Design review of a minibinder against an HTH cro/C1-type protein

The target is an HTH cro/C1-type domain-containing protein, or possibly one domain of it. Its site comprises an N-terminal strand and several helical segments.

Target sequence: MKTDTQIRHVTKPGANLFLELGFPRAEAKRLQAASQKQINDTKRLKEQLMDELAAWIEQHQLKQADAAEILMVSRSRVSDVMNRKTSKVTIDTLVEMLSRIGKPVRLVIGR

Starting 66-residue binder: QKKLYEFLFEFEEDEDARDEQVQLIKQFIKILGEKFGIDPEEVEEMIKELKEAVEKGKPFRLRIEL

Predicted complex (target, then binder):
């Protein structure tokens, strides 16, 4: 073992991990902001897809168990949609669910 | 000579805060993989270990040789 341990951190929420790794301050700030923006953009997209599924469930007055059967997912996944738990459902799964109810997703880039 | 970096992440009790924390750690791992040319298979293993630590309710230790 010739590896020399240089840094050991207990990392707090909100900490800039790039700064802790020793990146220059301006670059660390930019990377943290870009990372947060990417997470937020993905969350926003998932919320839009979930809104459509939730509206369909409400429009058809479906119980979550019945929706799960139609959407071919677990009841927990339907609950995650209804509660906008974006970290629990992938975009792929949301697109598949929408396709199953006749609402295929078309991508618009840069809007 | 490569240097070893070690981070210890203790997860928030609040589920929504924890989920955001996990997404930030995952993004950090991916960015490091891109910047330092880390084997994609190793990056995926780090992400798998993150998910396992969260599922088991254990702190996540990230070790990176750069």
């Amino acid at each position: 073992m010739k590896t020399d341990t240089q840094i050991r951190h207990v990392t707090k929420p909100g900490a800039n991990l790039f700064l802790e790794l020793g990146f220059p301050r301006a670059e660390a700030k930019r990377l943290q902001a870009a990372s947060q923006k990417q997470i937020n953009d993905t969350k926003r997209l998932k919320e839009q897809l979930m809104d459509e599924l939730a509206a369909w469930i409400e429009q058809h007055q479906l119980k979550q168990a019945d929706a799960a059967e139609i959407l071919m997912v677990s009841r927990s996944r339907v609950s995650d949609v209804m509660n906008r738990k974006t970290s629990k459902v992938t975009i792929d799964t949301l697109v598949e669910m929408l396709s199953r109810i006749g609402k295929p997703v078309r991508l618009v880039i840069g809007r | 000579q490569k240097k070893l970096y070690e981070f210890l992440f203790e997860f928030e009790e609040d589920e929504d805060a924890r989920d955001e924390q996990v997404q930030l750690i995952k993004q950090f791992i991916k960015i490091l993989g891109e910047k330092f040319g880390i084997d994609p298979e190793e990056v995926e293993e780090m992400i798998k270990e993150l998910k396992e630590a969260v599922e088991k309710g254990k702190p996540f230790r990230l070790r990176i040789e750069l």

The binder lays its first strand alongside the target's strand and its first helix against the target's helices. All structures and binding effects here come from models, and none is measured.

The first mutant changes leucine 8 to isoleucine and lysine 35 to arginine. Leu8 pairs through its backbone with target His9 and Thr11, while Lys35 touches target Phe23 and Leu31 and forms a salt bridge with Glu27. The substitutions are predicted to be neutral for binding. Both the pairing and the bridge survive, which may explain why, although Arg35 loses the packing. The starting binder remains the working design.

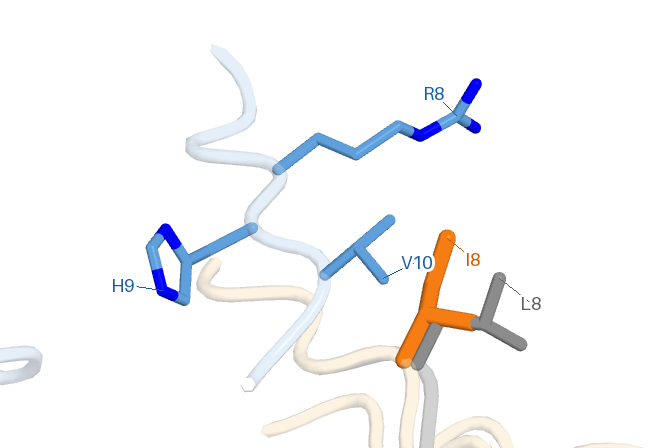
Leucine 8 to isoleucine beside target Arg8, His9 and Val10, with the old side chain gray, the new one orange and target residues blue. Here and below, any dashes link polar atoms that lie close in one sampled model; the discussion ignores those that don't recur across predictions.

Next come leucine 8 to glutamate and glutamine 23 to arginine. The old side chains rest on target Val10 and Ile39, respectively. Predicted affinity falls. No reliable bound arrangement emerges, so it is only an inference that charges suit these nonpolar neighbors poorly.

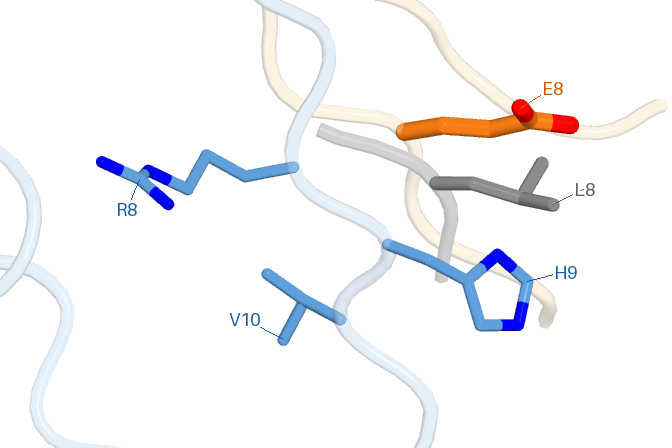
Leucine 8 to glutamate near target Arg8, His9 and Val10.

Another mutant takes phenylalanine 9 to tyrosine and glutamate 12 to phenylalanine. Phe9 contacts target Thr11 and Leu17, and Glu12 meets target Pro13. The modelled complex is about as tight as before. Both new residues keep the same partners, suggesting room for a hydroxyl at 9 and no need for charge at 12. Neither is kept.

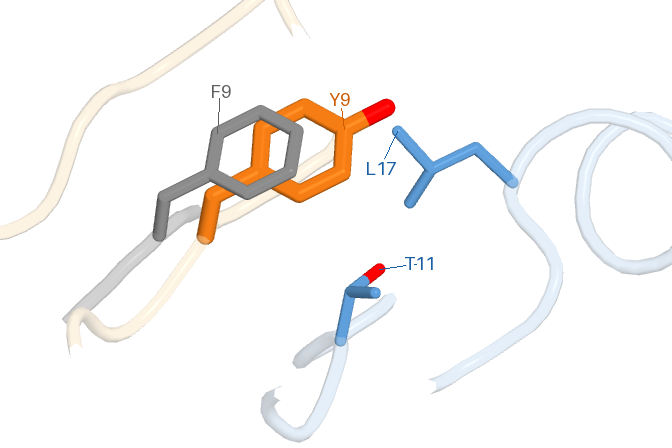
Phenylalanine 9 to tyrosine beside target Thr11 and Leu17.

Tyrosine 5 to histidine is paired with aspartate 16 to glutamate. Tyr5 lies against target Leu21, and Asp16 forms a salt bridge with target Lys85. With these in place, the binder is predicted to outperform the working design, and it takes over that role. His5 keeps Leu21, reaches target Ile7 and hydrogen bonds to His9, while Glu16 bridges to target Lys43 instead. Binder Leu4 also gains a backbone bond to Ile7. Better strand pairing is a plausible cause, though either substitution could contribute.

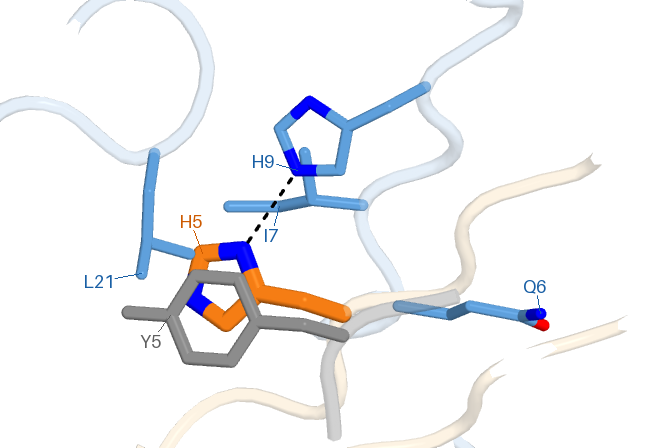
Tyrosine 5 to histidine among target Gln6, Ile7, His9 and Leu21.

The next mutant changes phenylalanine 7 to isoleucine and glutamate 12 to asparagine. Phe7 spans target His9, Thr11 and Leu21, and Glu12 rests on target Pro13. The swap is expected to leave a weaker binder. Ile7 reaches only Leu21, Asn12 just grazes Pro13, and binder His5 loses its hydrogen bond. Isoleucine probably cannot cover the surface that the ring does.

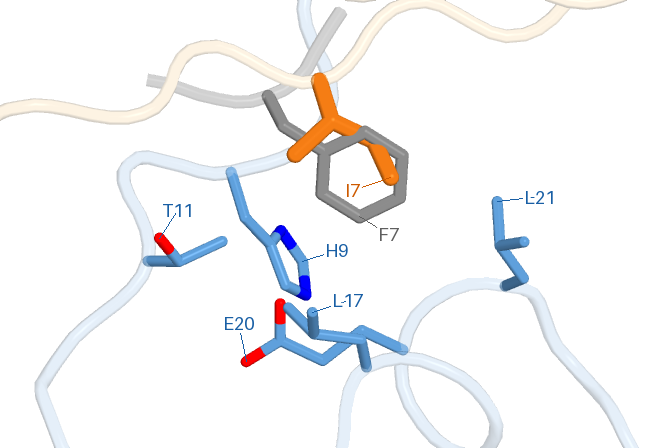
Phenylalanine 7 to isoleucine among target His9, Thr11, Leu17, Glu20 and Leu21.

Histidine 5 to phenylalanine comes with phenylalanine 9 to tryptophan. His5 touches target Ile7, His9 and Leu21, and Phe9 touches target Thr11 and Leu17. The computed binder is far less potent. Each new ring retains only its leucine contact, and binder Leu4 loses its backbone bond to Ile7. Phenylalanine cannot supply histidine's hydrogen bond, and the added bulk may displace the strand.

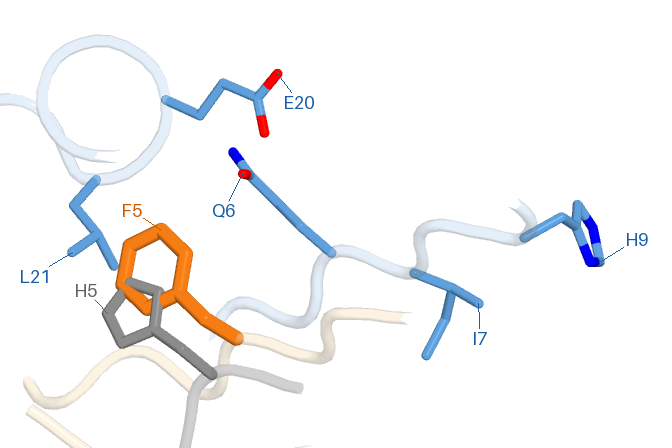
Histidine 5 to phenylalanine near target Gln6, Ile7, His9, Glu20 and Leu21.

In the helix, a mutant changes leucine 24 to glutamate and phenylalanine 28 to leucine. Leu24 sits against target Ser35, Gln36 and Ile39, and Phe28 against target Leu17, Phe18 and Leu21. The pair is predicted to be highly detrimental to binding. The model finds no dependable complex. Burying a charge and shrinking a central hydrophobic side chain are both possible causes.

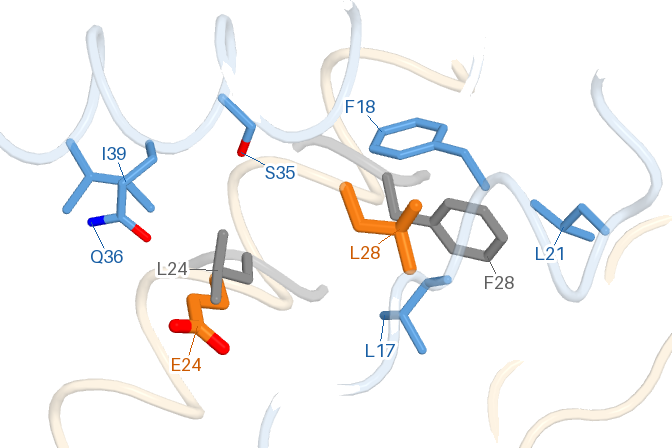
Phenylalanine 28 to leucine and leucine 24 to glutamate, with target Leu17, Phe18, Leu21, Ser35, Gln36 and Ile39.

Back on the strand, leucine 4 to valine accompanies glutamate 6 to phenylalanine. Both old residues contact target Gln6 and pair with the target's backbone, and Glu6 also forms a salt bridge with target Arg8. Predicted affinity holds, and the working design stays. The bridge goes and Phe6 leans on Gln6, but the backbone bonds to target Ile7 and His9 persist. These positions seem to work mainly through their backbones.

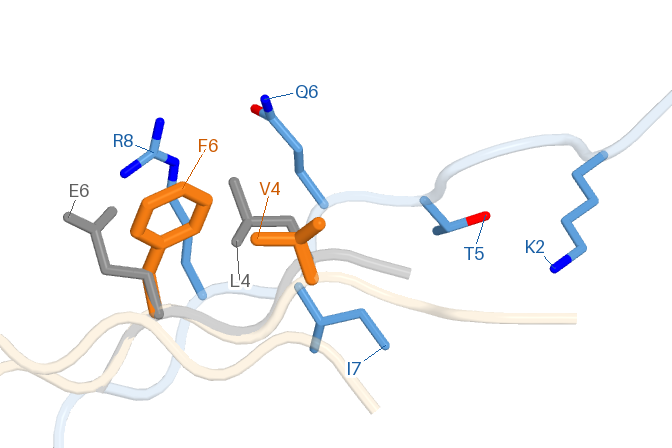
Glutamate 6 to phenylalanine and leucine 4 to valine beside target Lys2, Thr5, Gln6, Ile7 and Arg8.

Aspartate 19 to asparagine is tried with glutamine 27 to tyrosine. Asp19 hydrogen bonds to target Ser87, and Gln27 bonds to target Gln38 while touching Ile39. The modelled complex is weaker. Asn19 still touches Ser87, and Tyr27 spreads across target Phe18, Ala34, Ser35 and Gln38, but both hydrogen bonds vanish. Broader packing apparently does not make up for them.

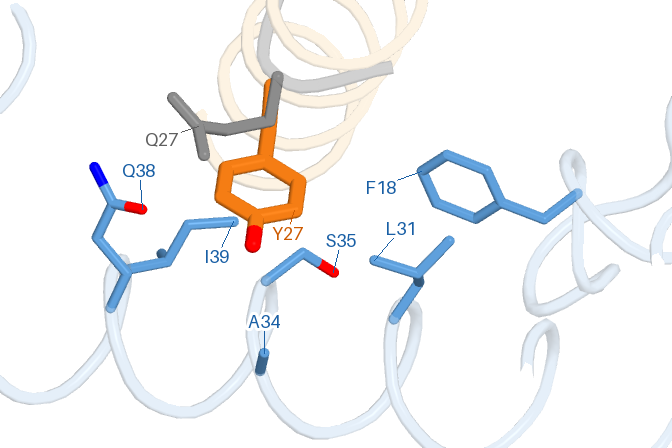
Glutamine 27 to tyrosine among target Phe18, Leu31, Ala34, Ser35, Gln38 and Ile39.

Another mutant combines phenylalanine 7 to threonine with phenylalanine 28 to tyrosine. Both rings touch target Leu21, with Phe7 also covering the target's strand and Phe28 covering Leu17 and Phe18. This binder is predicted to underperform the working design badly. No trustworthy placement is found. Less coverage at 7 and a hydroxyl in nonpolar surroundings at 28 could each be responsible.

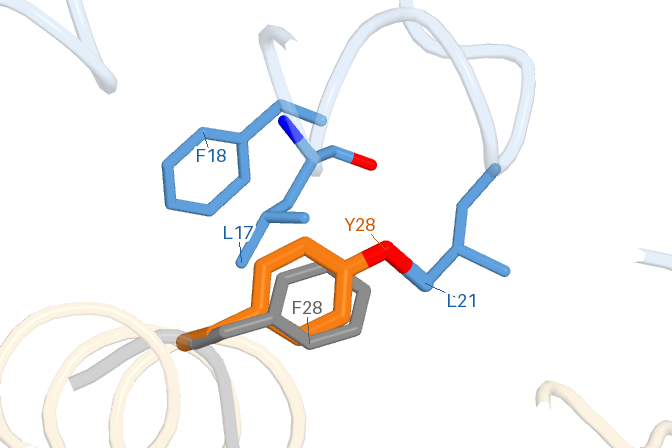
Phenylalanine 28 to tyrosine beside target Leu17, Phe18 and Leu21.

Then come glutamate 20 to alanine and leucine 32 to phenylalanine. Glu20 hydrogen bonds to target Gln36, and Leu32 nestles against target Leu21 and Phe23. The expected result is a much weaker binder. Ala20 has no lasting contact, Phe32 keeps only Leu21, and binder residues 7, 24 and 35 each lose a partner. The larger ring may unseat the helix, but the missing hydrogen bond could matter too.

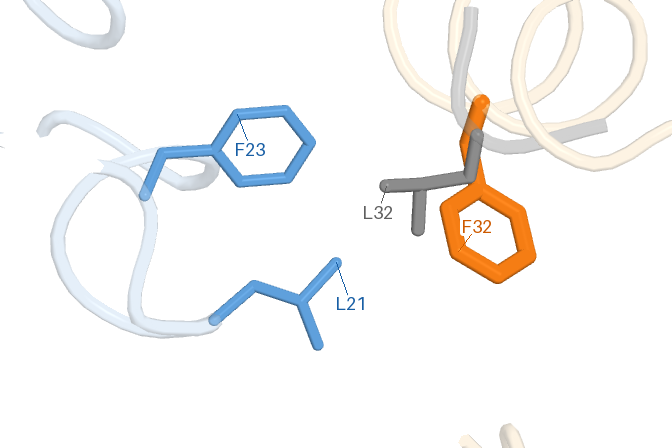
Leucine 32 to phenylalanine beside target Leu21 and Phe23.

Phenylalanine 7 to histidine is paired with leucine 8 to serine. Phe7 covers target His9, Thr11 and Leu21, and Leu8 bonds through its backbone to His9 and Thr11. The mutant is predicted to be far less potent. His7 keeps those partners, now hydrogen bonding to Thr11, and adds target Glu20, while Ser8 stays paired. Binder His5 loses its hydrogen bond and Glu16 its salt bridge, but the contacts hardly explain so large a drop. Reduced hydrophobicity may contribute.

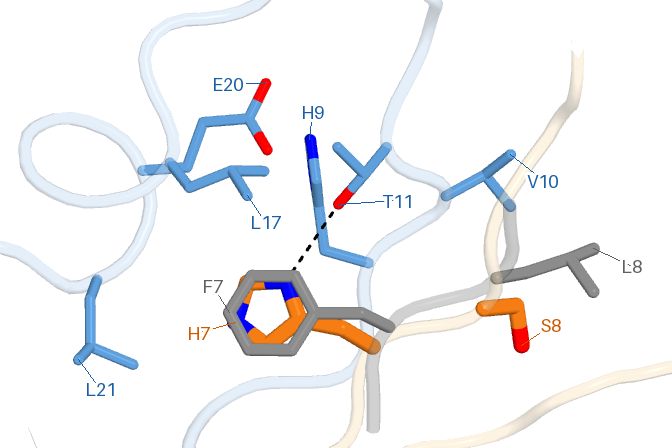
Phenylalanine 7 to histidine and leucine 8 to serine, with target His9, Val10, Thr11, Leu17, Glu20 and Leu21.

The next mutant changes glutamine 21 to tyrosine and leucine 24 to methionine. Gln21 has no consistent partner, and Leu24 touches target Ser35, Gln36 and Ile39. The substitutions are predicted to benefit binding, and both enter the working design. Tyr21 hydrogen bonds to target Thr11 and lies against Lys12 and Pro13. Met24 keeps leucine's partners and adds target Gln32. Together they probably fill unused space, with methionine extending its reach without adding charge.

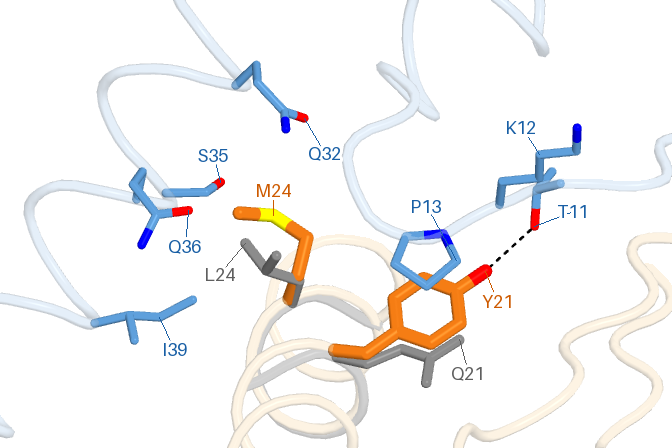
Leucine 24 to methionine and glutamine 21 to tyrosine, with target Thr11, Lys12, Pro13, Gln32, Ser35, Gln36 and Ile39.

Histidine 5 to leucine comes with phenylalanine 7 to isoleucine. Both old rings contact target His9 and Leu21, with His5 also reaching Ile7 and Phe7 reaching Thr11. Predicted affinity falls sharply. The new side chains touch only Leu21, suggesting that these positions need to grip the target's strand as well.

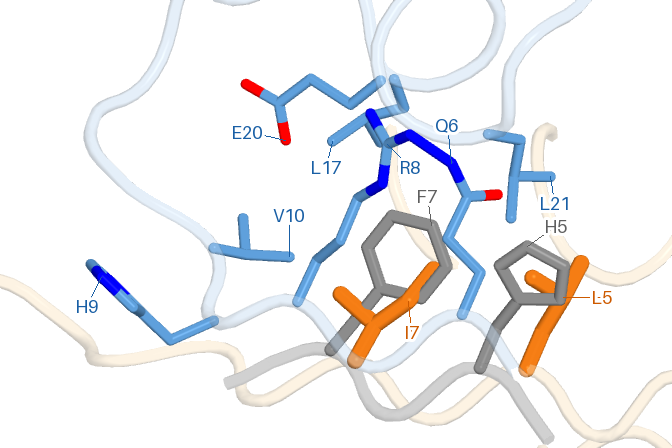
Phenylalanine 7 to isoleucine and histidine 5 to leucine, with target Gln6, Arg8, His9, Val10, Leu17, Glu20 and Leu21.

Aspartate 19 to histidine is tried with glutamine 27 to asparagine. Asp19 hydrogen bonds to target Ser87, while Gln27 bonds to target Gln38 and touches Ser35 and Ile39. The modelled complex is tighter, and this becomes the working design. His19 touches Ser87 without a hydrogen bond, and Asn27 bonds to both Ser35 and Gln38. The shorter amide seems well matched to this polar pair, although its effect is not isolated.

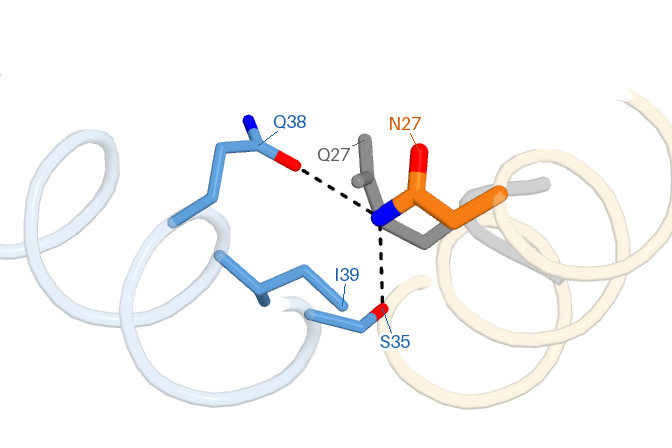
Glutamine 27 to asparagine beside target Ser35, Gln38 and Ile39.

Glutamate 16 to histidine accompanies phenylalanine 28 to tyrosine. Glu16 now hydrogen bonds to target Ser87, and Phe28 contacts target Leu17, Phe18 and Leu21. The binder is predicted to fall far behind the working design. His16 rests on target Lys43 instead. Tyr28 bonds to target Gln32 and the backbone of Ala15 but leaves Leu21, and binder Asn27 loses its bond to Ser35. Accommodating the hydroxyl may pull the ring from its hydrophobic seat, though losing Glu16 could also be costly.

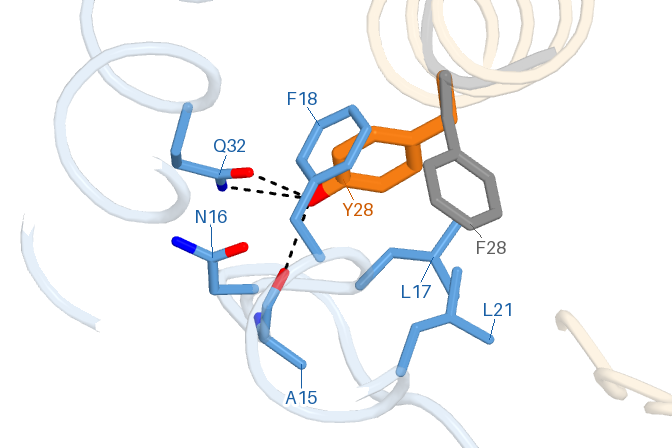
Phenylalanine 28 to tyrosine among target Ala15, Asn16, Leu17, Phe18, Leu21 and Gln32.

The best design carries His5, Glu16, His19, Tyr21, Met24 and Asn27. It has a confidently modelled interface and is predicted to bind far better than the starting binder.

Final sequence: QKKLHEFLFEFEEDEEARHEYVQMIKNFIKILGEKFGIDPEEVEEMIKELKEAVEKGKPFRLRIEL

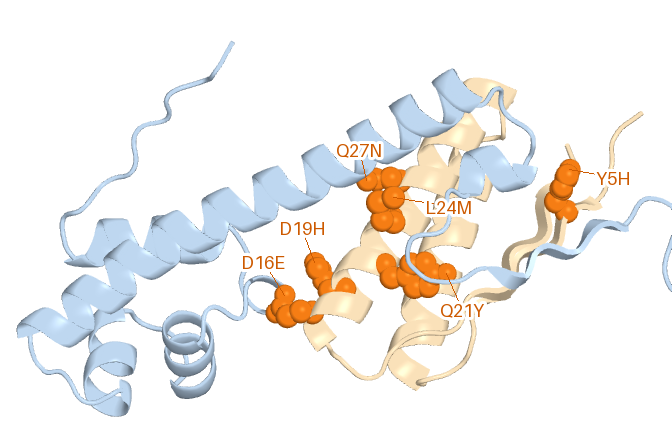
The final complex, with the target pale blue, the binder pale orange and side chains that differ from the start as orange spheres.

The predictions favor a binder that pairs its backbone with target Ile7 and His9 and covers the hydrophobic patch of target Leu17, Phe18, Leu21 and Phe23. Binder Phe7, Phe28 and Leu32 appear central to that cover. Around them, the models favor histidine at 5 to bond with target His9, tyrosine at 21 to reach Thr11 and Pro13, a flexible nonpolar side chain at 24, and a short amide at 27 for Ser35 and Gln38. Binder positions 4 and 6 look more forgiving.

The models disfavor smaller or more polar residues at 7, leucine or tyrosine at 28, purely hydrophobic residues at 5, and glutamate at 8 or 24. Tryptophan at 9, tyrosine at 27 and phenylalanine at 32 also warrant caution. Because every substitution comes with a partner, each of these preferences remains an inference.